Editing a minibinder against a Streptomyces TetR family protein

The starting design is a 65-residue minibinder with two helices that lie against a largely helical site on its target, a TetR family transcriptional regulator C-terminal domain-containing protein from Streptomyces.

Target: MRGCPFLDAAAEYPDPDSAVHSCARDRKLLMLRLVTDLVTELGCREPAALAEQLVTLADGAAARARVLDDPEYGRHARAAAEILLDHARTGTG

Starting binder: VEEEIIKIALRFKTPFFFWLAIRILRKVSDSGDEKKIKRVSRKVKKFIEVIIEDRKIFRKLIKKK

Folding the sequences together gives this model.
Amino acid sequence: MRGCPFLDAAAEYPDPDSAVHSCARDRKLLMLRLVTDLVTELGCREPAALAEQLVTLADGAAARARVLDDPEYGRHARAAAEILLDHARTGTG
Amino acid sequence: VEEEIIKIALRFKTPFFFWLAIRILRKVSDSGDEKKIKRVSRKVKKFIEVIIEDRKIFRKLIKKK
């Protein structure tokens, strides 16, 4: 299964009260917290915003990889992430 | 620790978050701060464990359907 498996689960169980949807939401929030923790170690100005941008890129790449049947779509997310990481590290924020 | 993390990342086909973890660890390693490198390595290990766990949880969710 390529990309983020919880995107697939949430789409199939759109009811926010379902256990499947709730589990997917909880795992997404945990991932965001861990990414925030990692980018904070870079000493960037706004690590929470950077983390949100990075997980958005990951989810978009996963969705496009699945829909377009292109497992290499992650390369575009990596290219964008490099720009975000370099910008945040220089402190231009 | 860094080599072990890279070996794990190569065995999985979820490249963005594995790439991100390694990229951040490498940027921190360039500083030469051994205490920071060890701390970040521990955080990367936990992050990868969560990614692996997510795949197990997803398989369980699909089968309950």
């Amino acid at each position: 299964m390529r990309g983020c498996p919880f995107l697939d689960a949430a789409a199939e169980y759109p009811d926010p009260d379902s256990a499947v949807h709730s589990c997917a939401r909880d795992r997404k929030l945990l991932m965001l917290r861990l990414v925030t923790d990692l980018v904070t170690e870079l000493g960037c100005r706004e690590p929470a915003a950077l983390a949100e941008q990075l997980v958005t890129l990951a989810d978009g790449a996963a969705a496009r990889a699945r829909v377009l049947d292109d497992p290499e779509y992650g390369r575009h997310a990596r290219a964008a992430a490099e720009i975000l990481l370099d910008h945040a590290r220089t402190g231009t924020g | 620790v860094e080599e072990e993390i890279i070996k794990i990342a190569l065995r999985f086909k979820t490249p963005f978050f594995f790439w991100l973890a390694i990229r951040i660890l490498r940027k921190v390693s360039d500083s030469g701060d051994e205490k920071k490198i060890k701390r970040v390595s521990r955080k990367v290990k936990k992050f990868i464990e969560v990614i692996i766990e997510d795949r197990k949880i997803f398989r369980k969710l699909i089968k309950k359907k």

On the binder's first helix, Phe16 rests against target Ala58, Ala77, Arg78 and Ala81, and Phe17 against target Met31, Val35, Val55 and Ala58. The second helix runs past target Glu41, Leu34 and Arg27. All structures and outcomes here are computed from models of the interface, not measured. Each step edits the template, the best binder so far.

1. Q: Is the P15Q/K27D/D54L variant likely to gain or lose affinity? A: Likely neither; predicted affinity holds, and the template stays. Binder position 27 trades a salt bridge with target Asp86 for one with target Arg89. Binder Leu54 gives up the bridge to target Arg27 but reaches target Leu30 and Met31, so the exchanges may cancel.

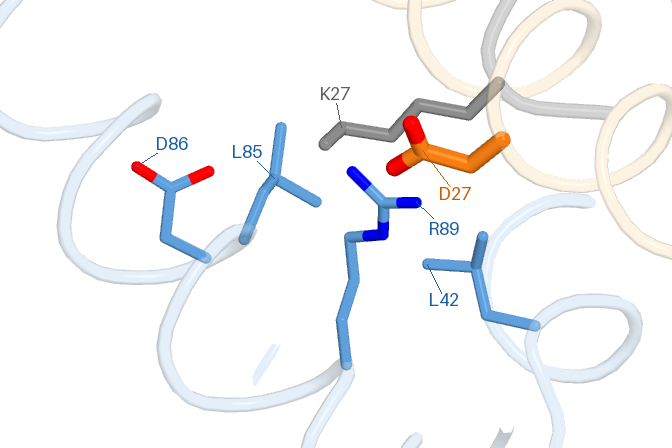
K27D with target Leu42, Leu85, Asp86 and Arg89, showing the old side chain in gray, the new in orange and target residues in blue. Here and below, any dashes link polar atoms that lie close in one sampled model; a bond that most other predictions lack is treated as absent in the text.

2. Q: Does V44F/I57T/K65R reduce the binder's hold on the target? A: Yes, the predicted hold is reduced. Binder Ile57 lies against target Phe6 and Arg27, whereas the smaller, polar threonine only grazes target Cys23. That lost packing is a plausible cause, though the other edits, which make only faint contact, may contribute.

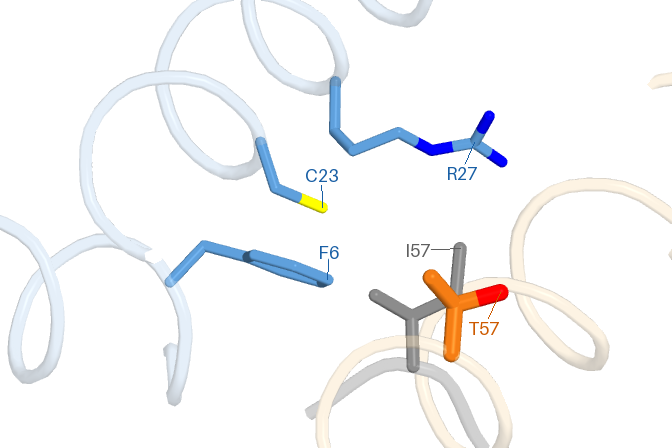
I57T with target Phe6, Cys23 and Arg27.

3. Q: Would F12V/K27I/D54N hurt the binder's grip? A: No, it is predicted to improve it, and this becomes the template. Binder Ile27 meets target Leu42 and Arg89, forfeiting lysine's bridge to target Asp86 but perhaps relieving repulsion from that arginine. Binder Asn54 holds target Arg27 by a hydrogen bond instead of a salt bridge, and binder Val12 has no stable partner. No edit can be credited alone.

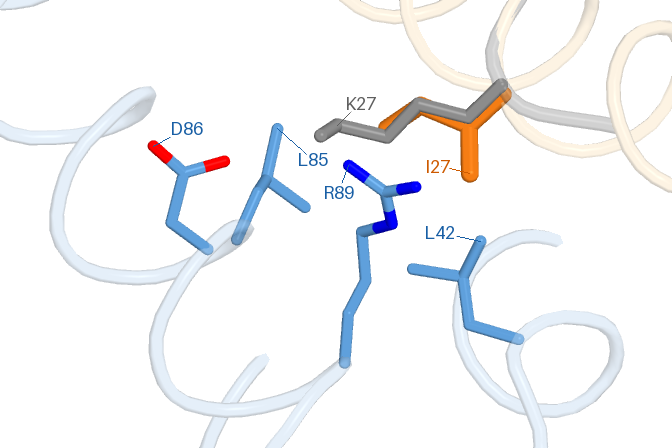
K27I with target Leu42, Leu85, Asp86 and Arg89.

4. Q: Does I24V/K65M make the binder less effective? A: No; it is predicted to be equally effective, so neither edit is kept. Binder Val24 retains target Leu38 and adds Leu42, while binder Met65 meets target Tyr13 as lysine does. Both seem to fill the old roles.

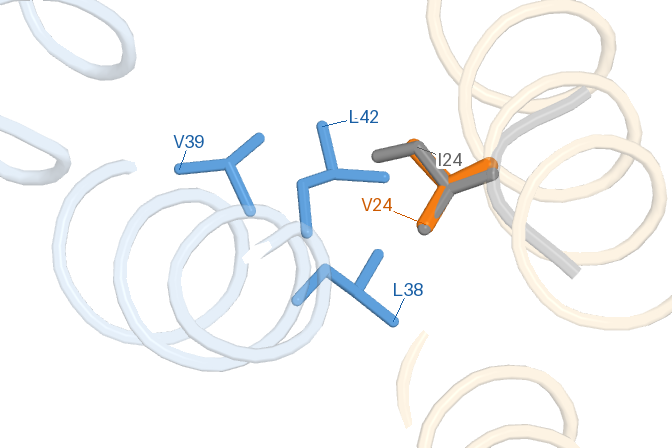
I24V with target Leu38, Val39 and Leu42.

5. Q: Is V50A/N54D likely to raise or lower affinity? A: Likely neither; computed affinity holds, and the template stays. Binder Asp54 restores a salt bridge to target Arg27 as binder Glu53 loses its own. Binder Ala50 exchanges packing against target Leu30 and Leu34 for a backbone hydrogen bond to that same arginine, apparently an even trade.

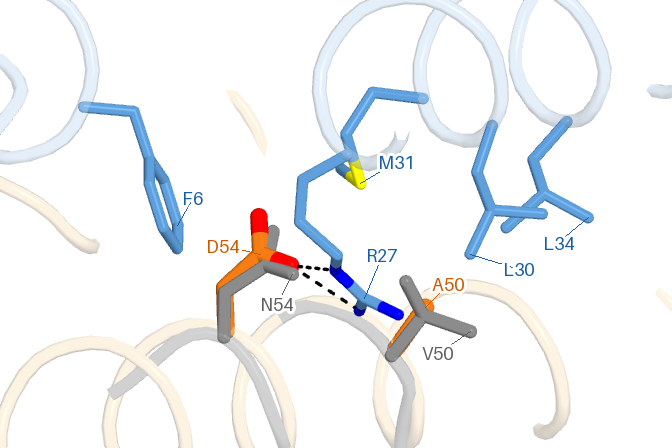
V50A/N54D with target Phe6, Arg27, Leu30 and Leu34.

6. Q: Does F16L/E53W loosen the binder's hold? A: Yes, the modelled hold is looser. Binder Leu16 gains target Leu57 but loses the ring's contacts with target Leu54 and Ala81. Binder Trp53 only brushes target Arg27, where glutamate forms a salt bridge. Either edit could be responsible.

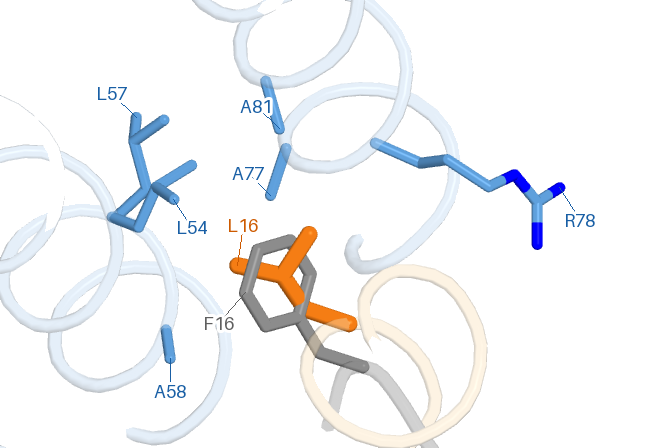
F16L with target Leu54, Leu57, Ala58 and Ala81.

7. Q: Would R11Q/F47N/E53D hurt the grip on the target? A: Yes, it is expected to weaken binding. Binder Phe47 covers target Met31, Leu34, Val35 and Leu38, of which asparagine keeps only Leu34. Since binder Asp53 still pairs with target Arg27 and binder Gln11 makes no lasting contact, a polar amide on this hydrophobic patch is the likeliest cause.

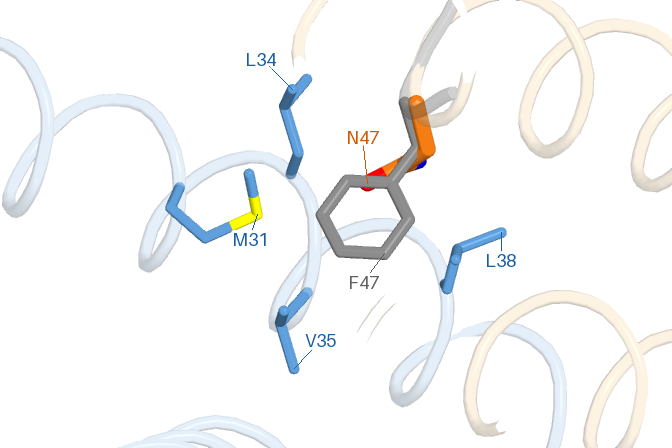
F47N with target Met31, Leu34, Val35 and Leu38.

8. Q: Does F17L/I24V/F47L render the binder less effective? A: No; modelled binding is about equal, and the template stays. Binder Leu17 keeps target Met31 and Ala58, binder Leu47 keeps target Met31, Leu34 and Val35, and binder Val24 adds target Leu42. Smaller side chains seem tolerable here when they remain hydrophobic.

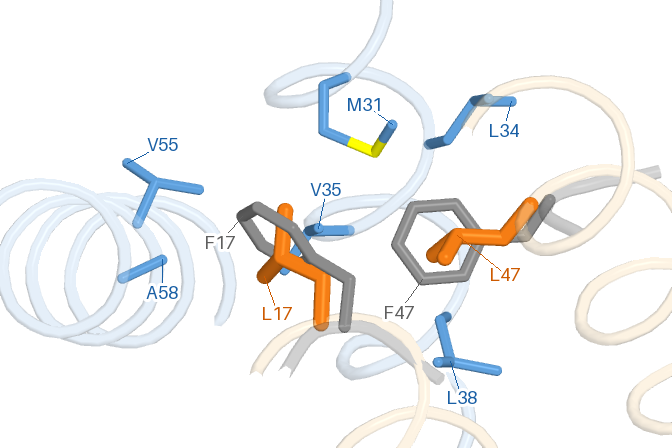
F17L/F47L with target Met31, Leu34, Val35, Leu38, Val55 and Ala58.

9. Q: Is I8W/F16Y/V40W likely to gain or lose affinity? A: It is predicted to lose affinity. Binder Tyr16 hydrogen-bonds to the backbone of target Leu54, which may not repay the cost of placing a hydroxyl in a mostly nonpolar pocket. Binder Trp40 adds target Leu38 and binder Trp8 finds no partner, but their bulk could also matter.

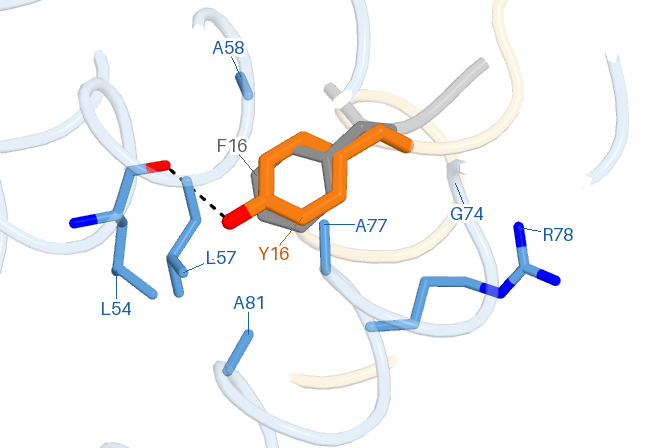
F16Y with target Leu54, Ala58, Ala77, Arg78 and Ala81.

10. Q: Does K13N/F47V reduce how well the binder holds on? A: No, the predicted hold becomes firmer, and this is the new template. Binder Val47 keeps target Met31, Leu34 and Leu38, and binder position 13 moves from skimming target Glu72 to resting against target Ala58. The binder resettles, bringing its Ile5, Ile8 and Val12 against target Arg66, Ala65 and Ala61, respectively. This broader footing may explain the gain.

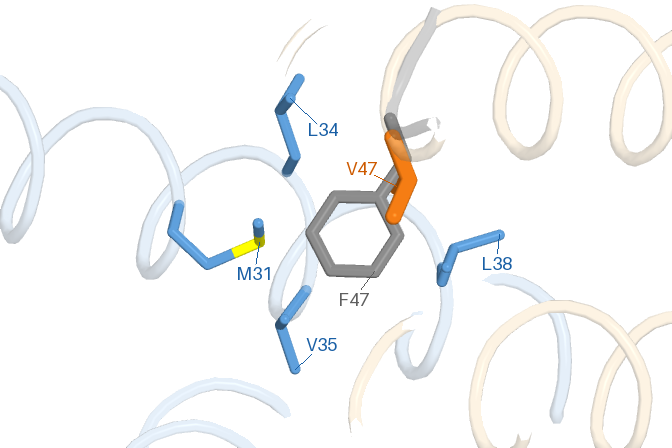
F47V with target Met31, Leu34, Val35 and Leu38.

11. Q: Would V12L/K43H/F58W hurt the grip? A: No, binding is expected to hold steady, and the template stays. The binder shifts, its Leu12 leaves target Ala61 and Ala62, and its His43 lacks lysine's salt bridge to target Glu41. Binder Trp58 reaches target Pro5, which may compensate.

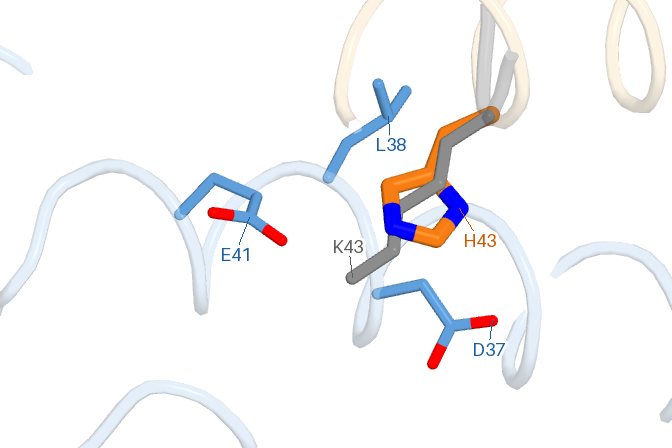
K43H with target Asp37, Leu38 and Glu41.

12. Q: Does N54F/K65R make the binder less effective? A: Yes, it is predicted to be less effective. Binder Phe54 touches target Arg27 but cannot supply asparagine's hydrogen bond, and binder Glu53 and Ile57 lose that arginine too. With binder position 65 making no stable contact either way, disruption around target Arg27 seems the likelier cause.

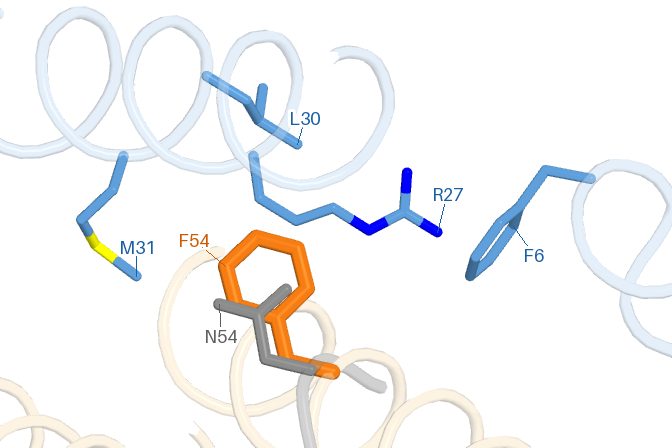
N54F with target Phe6, Arg27, Leu30 and Met31.

13. Q: Is F17M/V50I/E53W likely to raise or lower affinity? A: Computed affinity falls. Binder Met17 loses target Val35 and Ala58, binder Ile50 loses target Met31, and binder Trp53 gives up the salt bridge to target Arg27. Each edit removes something, so the cause cannot be isolated.

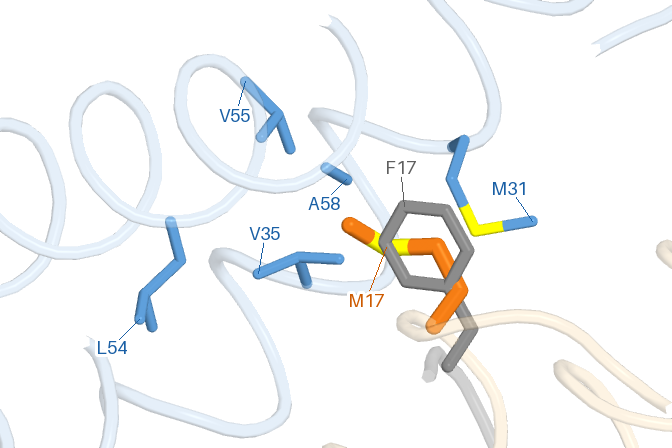
F17M with target Met31, Val35, Val55 and Ala58.

14. Q: Does I5G/P15R/F58V loosen the hold on the target? A: No, the predicted hold becomes far firmer, and this becomes the template. Unlike proline, binder Arg15 forms a salt bridge with target Glu72, despite lying near target Arg78. Binder Gly5 all but releases target Arg66, and binder position 58 remains without a partner. Binder Ala9 and Val12 gain target Ala62 and Ala65, respectively, and binder Asn13 hydrogen-bonds to target Asp59. Together, the edits may seat the first helix better.

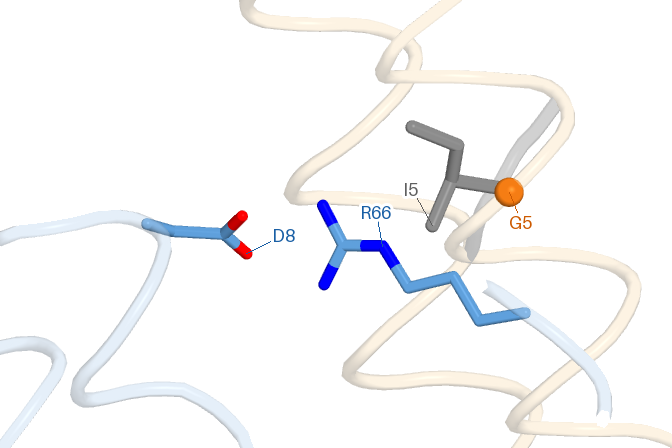
I5G with target Asp8 and Arg66.

15. Q: Would F16L/K43F/I57F hurt the binder's grip? A: Yes, modelled binding weakens. Binder Leu16 again misses target Leu54 and Ala81, binder Phe43 cannot form the salt bridge to target Glu41, and binder position 57 moves from target Leu7 and Arg27 to target Phe6, Cys23 and Ala24. Any of these may contribute.

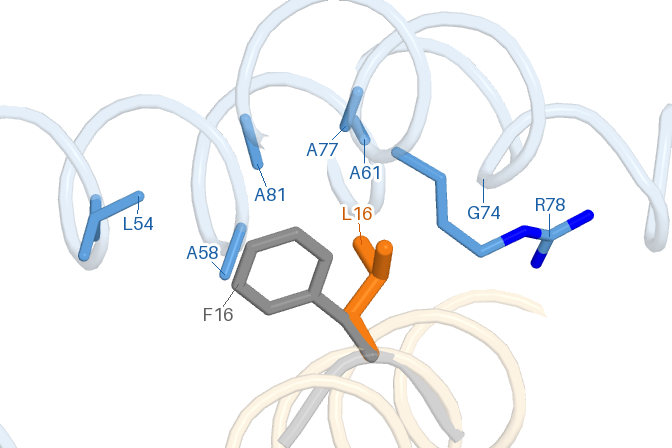
F16L with target Leu54, Ala58, Gly74 and Ala81.

16. Q: Does S31M/K36R/K46A render the binder less effective? A: No; predicted binding is about equal, and the template stays. Binder Arg36 preserves the hydrogen bond to the backbone of target Glu41, and binder Ala46 still meets target Leu34. The binder's new Met31 reaches target Leu42, with no evident benefit.

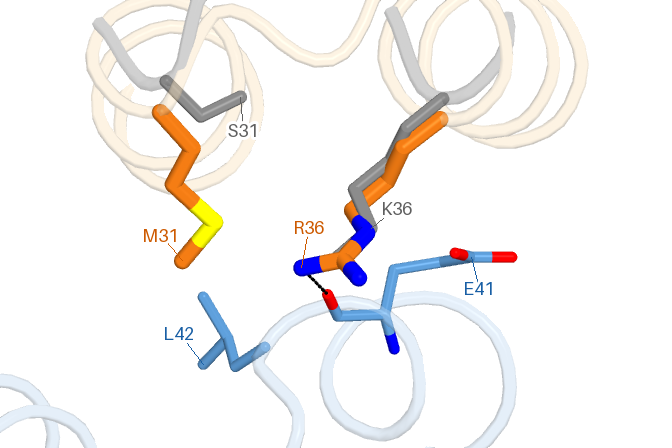
S31M/K36R with target Glu41 and Leu42.

17. Q: Is I8L/A9G likely to gain or lose affinity? A: Likely neither; predicted affinity holds, so the edits are not kept. Binder Leu8 retains target Ala65 and Pro71 and adds Asp69, perhaps offsetting the fainter contact of binder Gly9 with target Ala62.

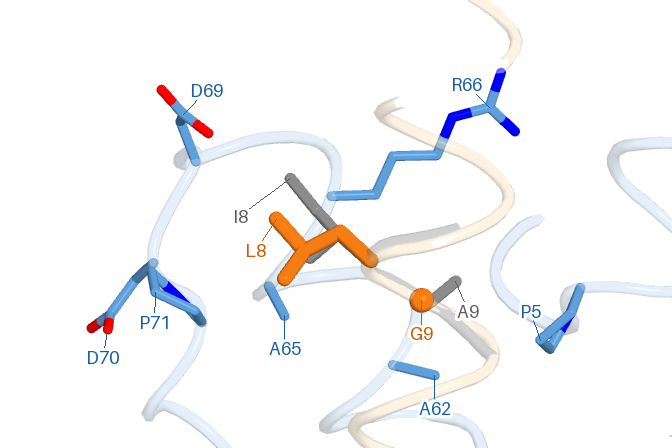
I8L/A9G with target Ala62, Ala65, Asp69 and Pro71.

18. Q: Does F16M/V44P reduce the binder's hold? A: Yes, the predicted hold is greatly reduced. Binder Met16 loses target Leu54 and Ala81. Binder Val44 only grazes target Leu38, but proline there may distort the second helix, which would fit binder Lys43 losing its bridge to target Glu41 and binder Val47 leaving target Met31 and Leu38. Each edit's share is unknown.

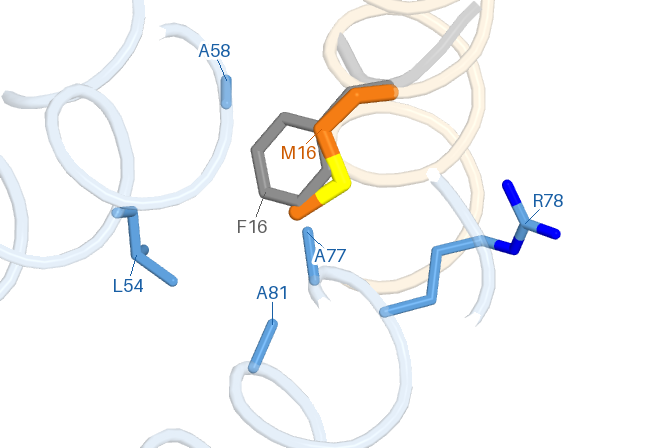
F16M with target Leu54, Ala58, Ala77, Arg78 and Ala81.

19. Q: Would D30E/K36R hurt the grip on the target? A: No, binding is expected to hold steady, and the template stays. Binder Glu30 gains a salt bridge with target Arg89, while binder Arg36 touches target Glu41 without the hydrogen bond to its backbone. The changes may balance.

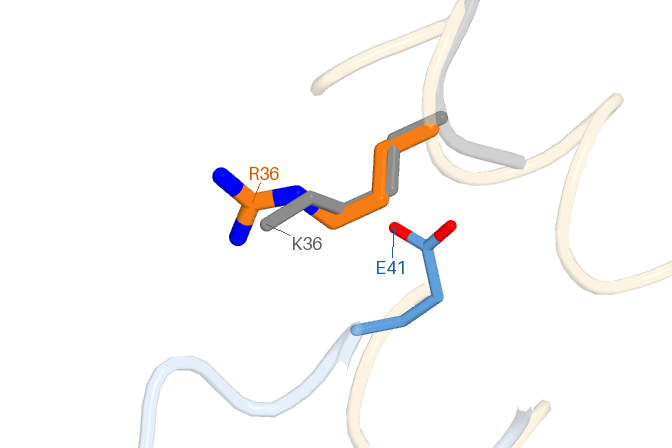
K36R with target Glu41.

The best design comes from step 14 and is predicted to bind far better than the start. It carries I5G/F12V/K13N/P15R/K27I/F47V/D54N/F58V.

Final binder: VEEEGIKIALRVNTRFFFWLAIRILRIVSDSGDEKKIKRVSRKVKKVIEVIIENRKIVRKLIKKK

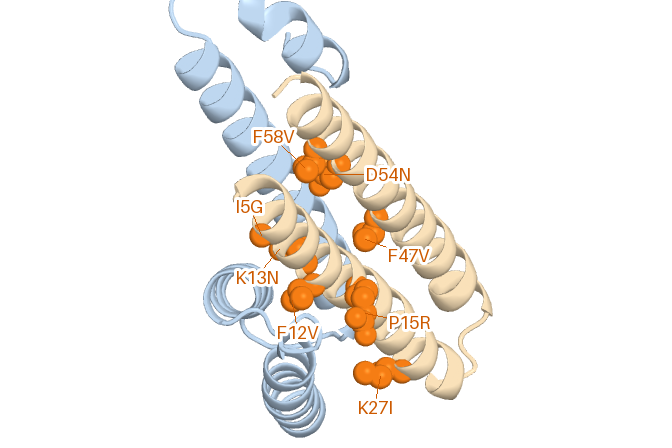
The final complex, with the target pale blue, the binder pale orange and side chains that differ from the start as orange spheres.

Against this target, the predictions favor a hydrophobic center with polar partners around it, though every lesson is inferred from combined edits. At the center, binder Phe16 fills the pocket between target Leu54 and Ala81, supported by binder Phe17, Trp19 and Leu20. Binder position 47 suits a nonpolar side chain against target Met31 and Leu34, and valine is enough. Compact residues at binder positions 9 and 12 fit the alanine-rich surface around target Ala62, and uncharged binder Ile27 fits beside target Leu42 and Arg89.

Around that center, the favored design pairs binder Asn13 with target Asp59, binder Arg15 with target Glu72, binder Arg23 with target Glu82, binder Arg39 and Lys43 with target Glu41, and binder Asn54 with target Arg27. On the binder, the predictions argue against replacing Phe16, since every variant that does so fares worse. More tentatively, they disfavor replacing its Glu53 or Ile57, a polar residue at 47, an aromatic ring at 54 and proline within the second helix.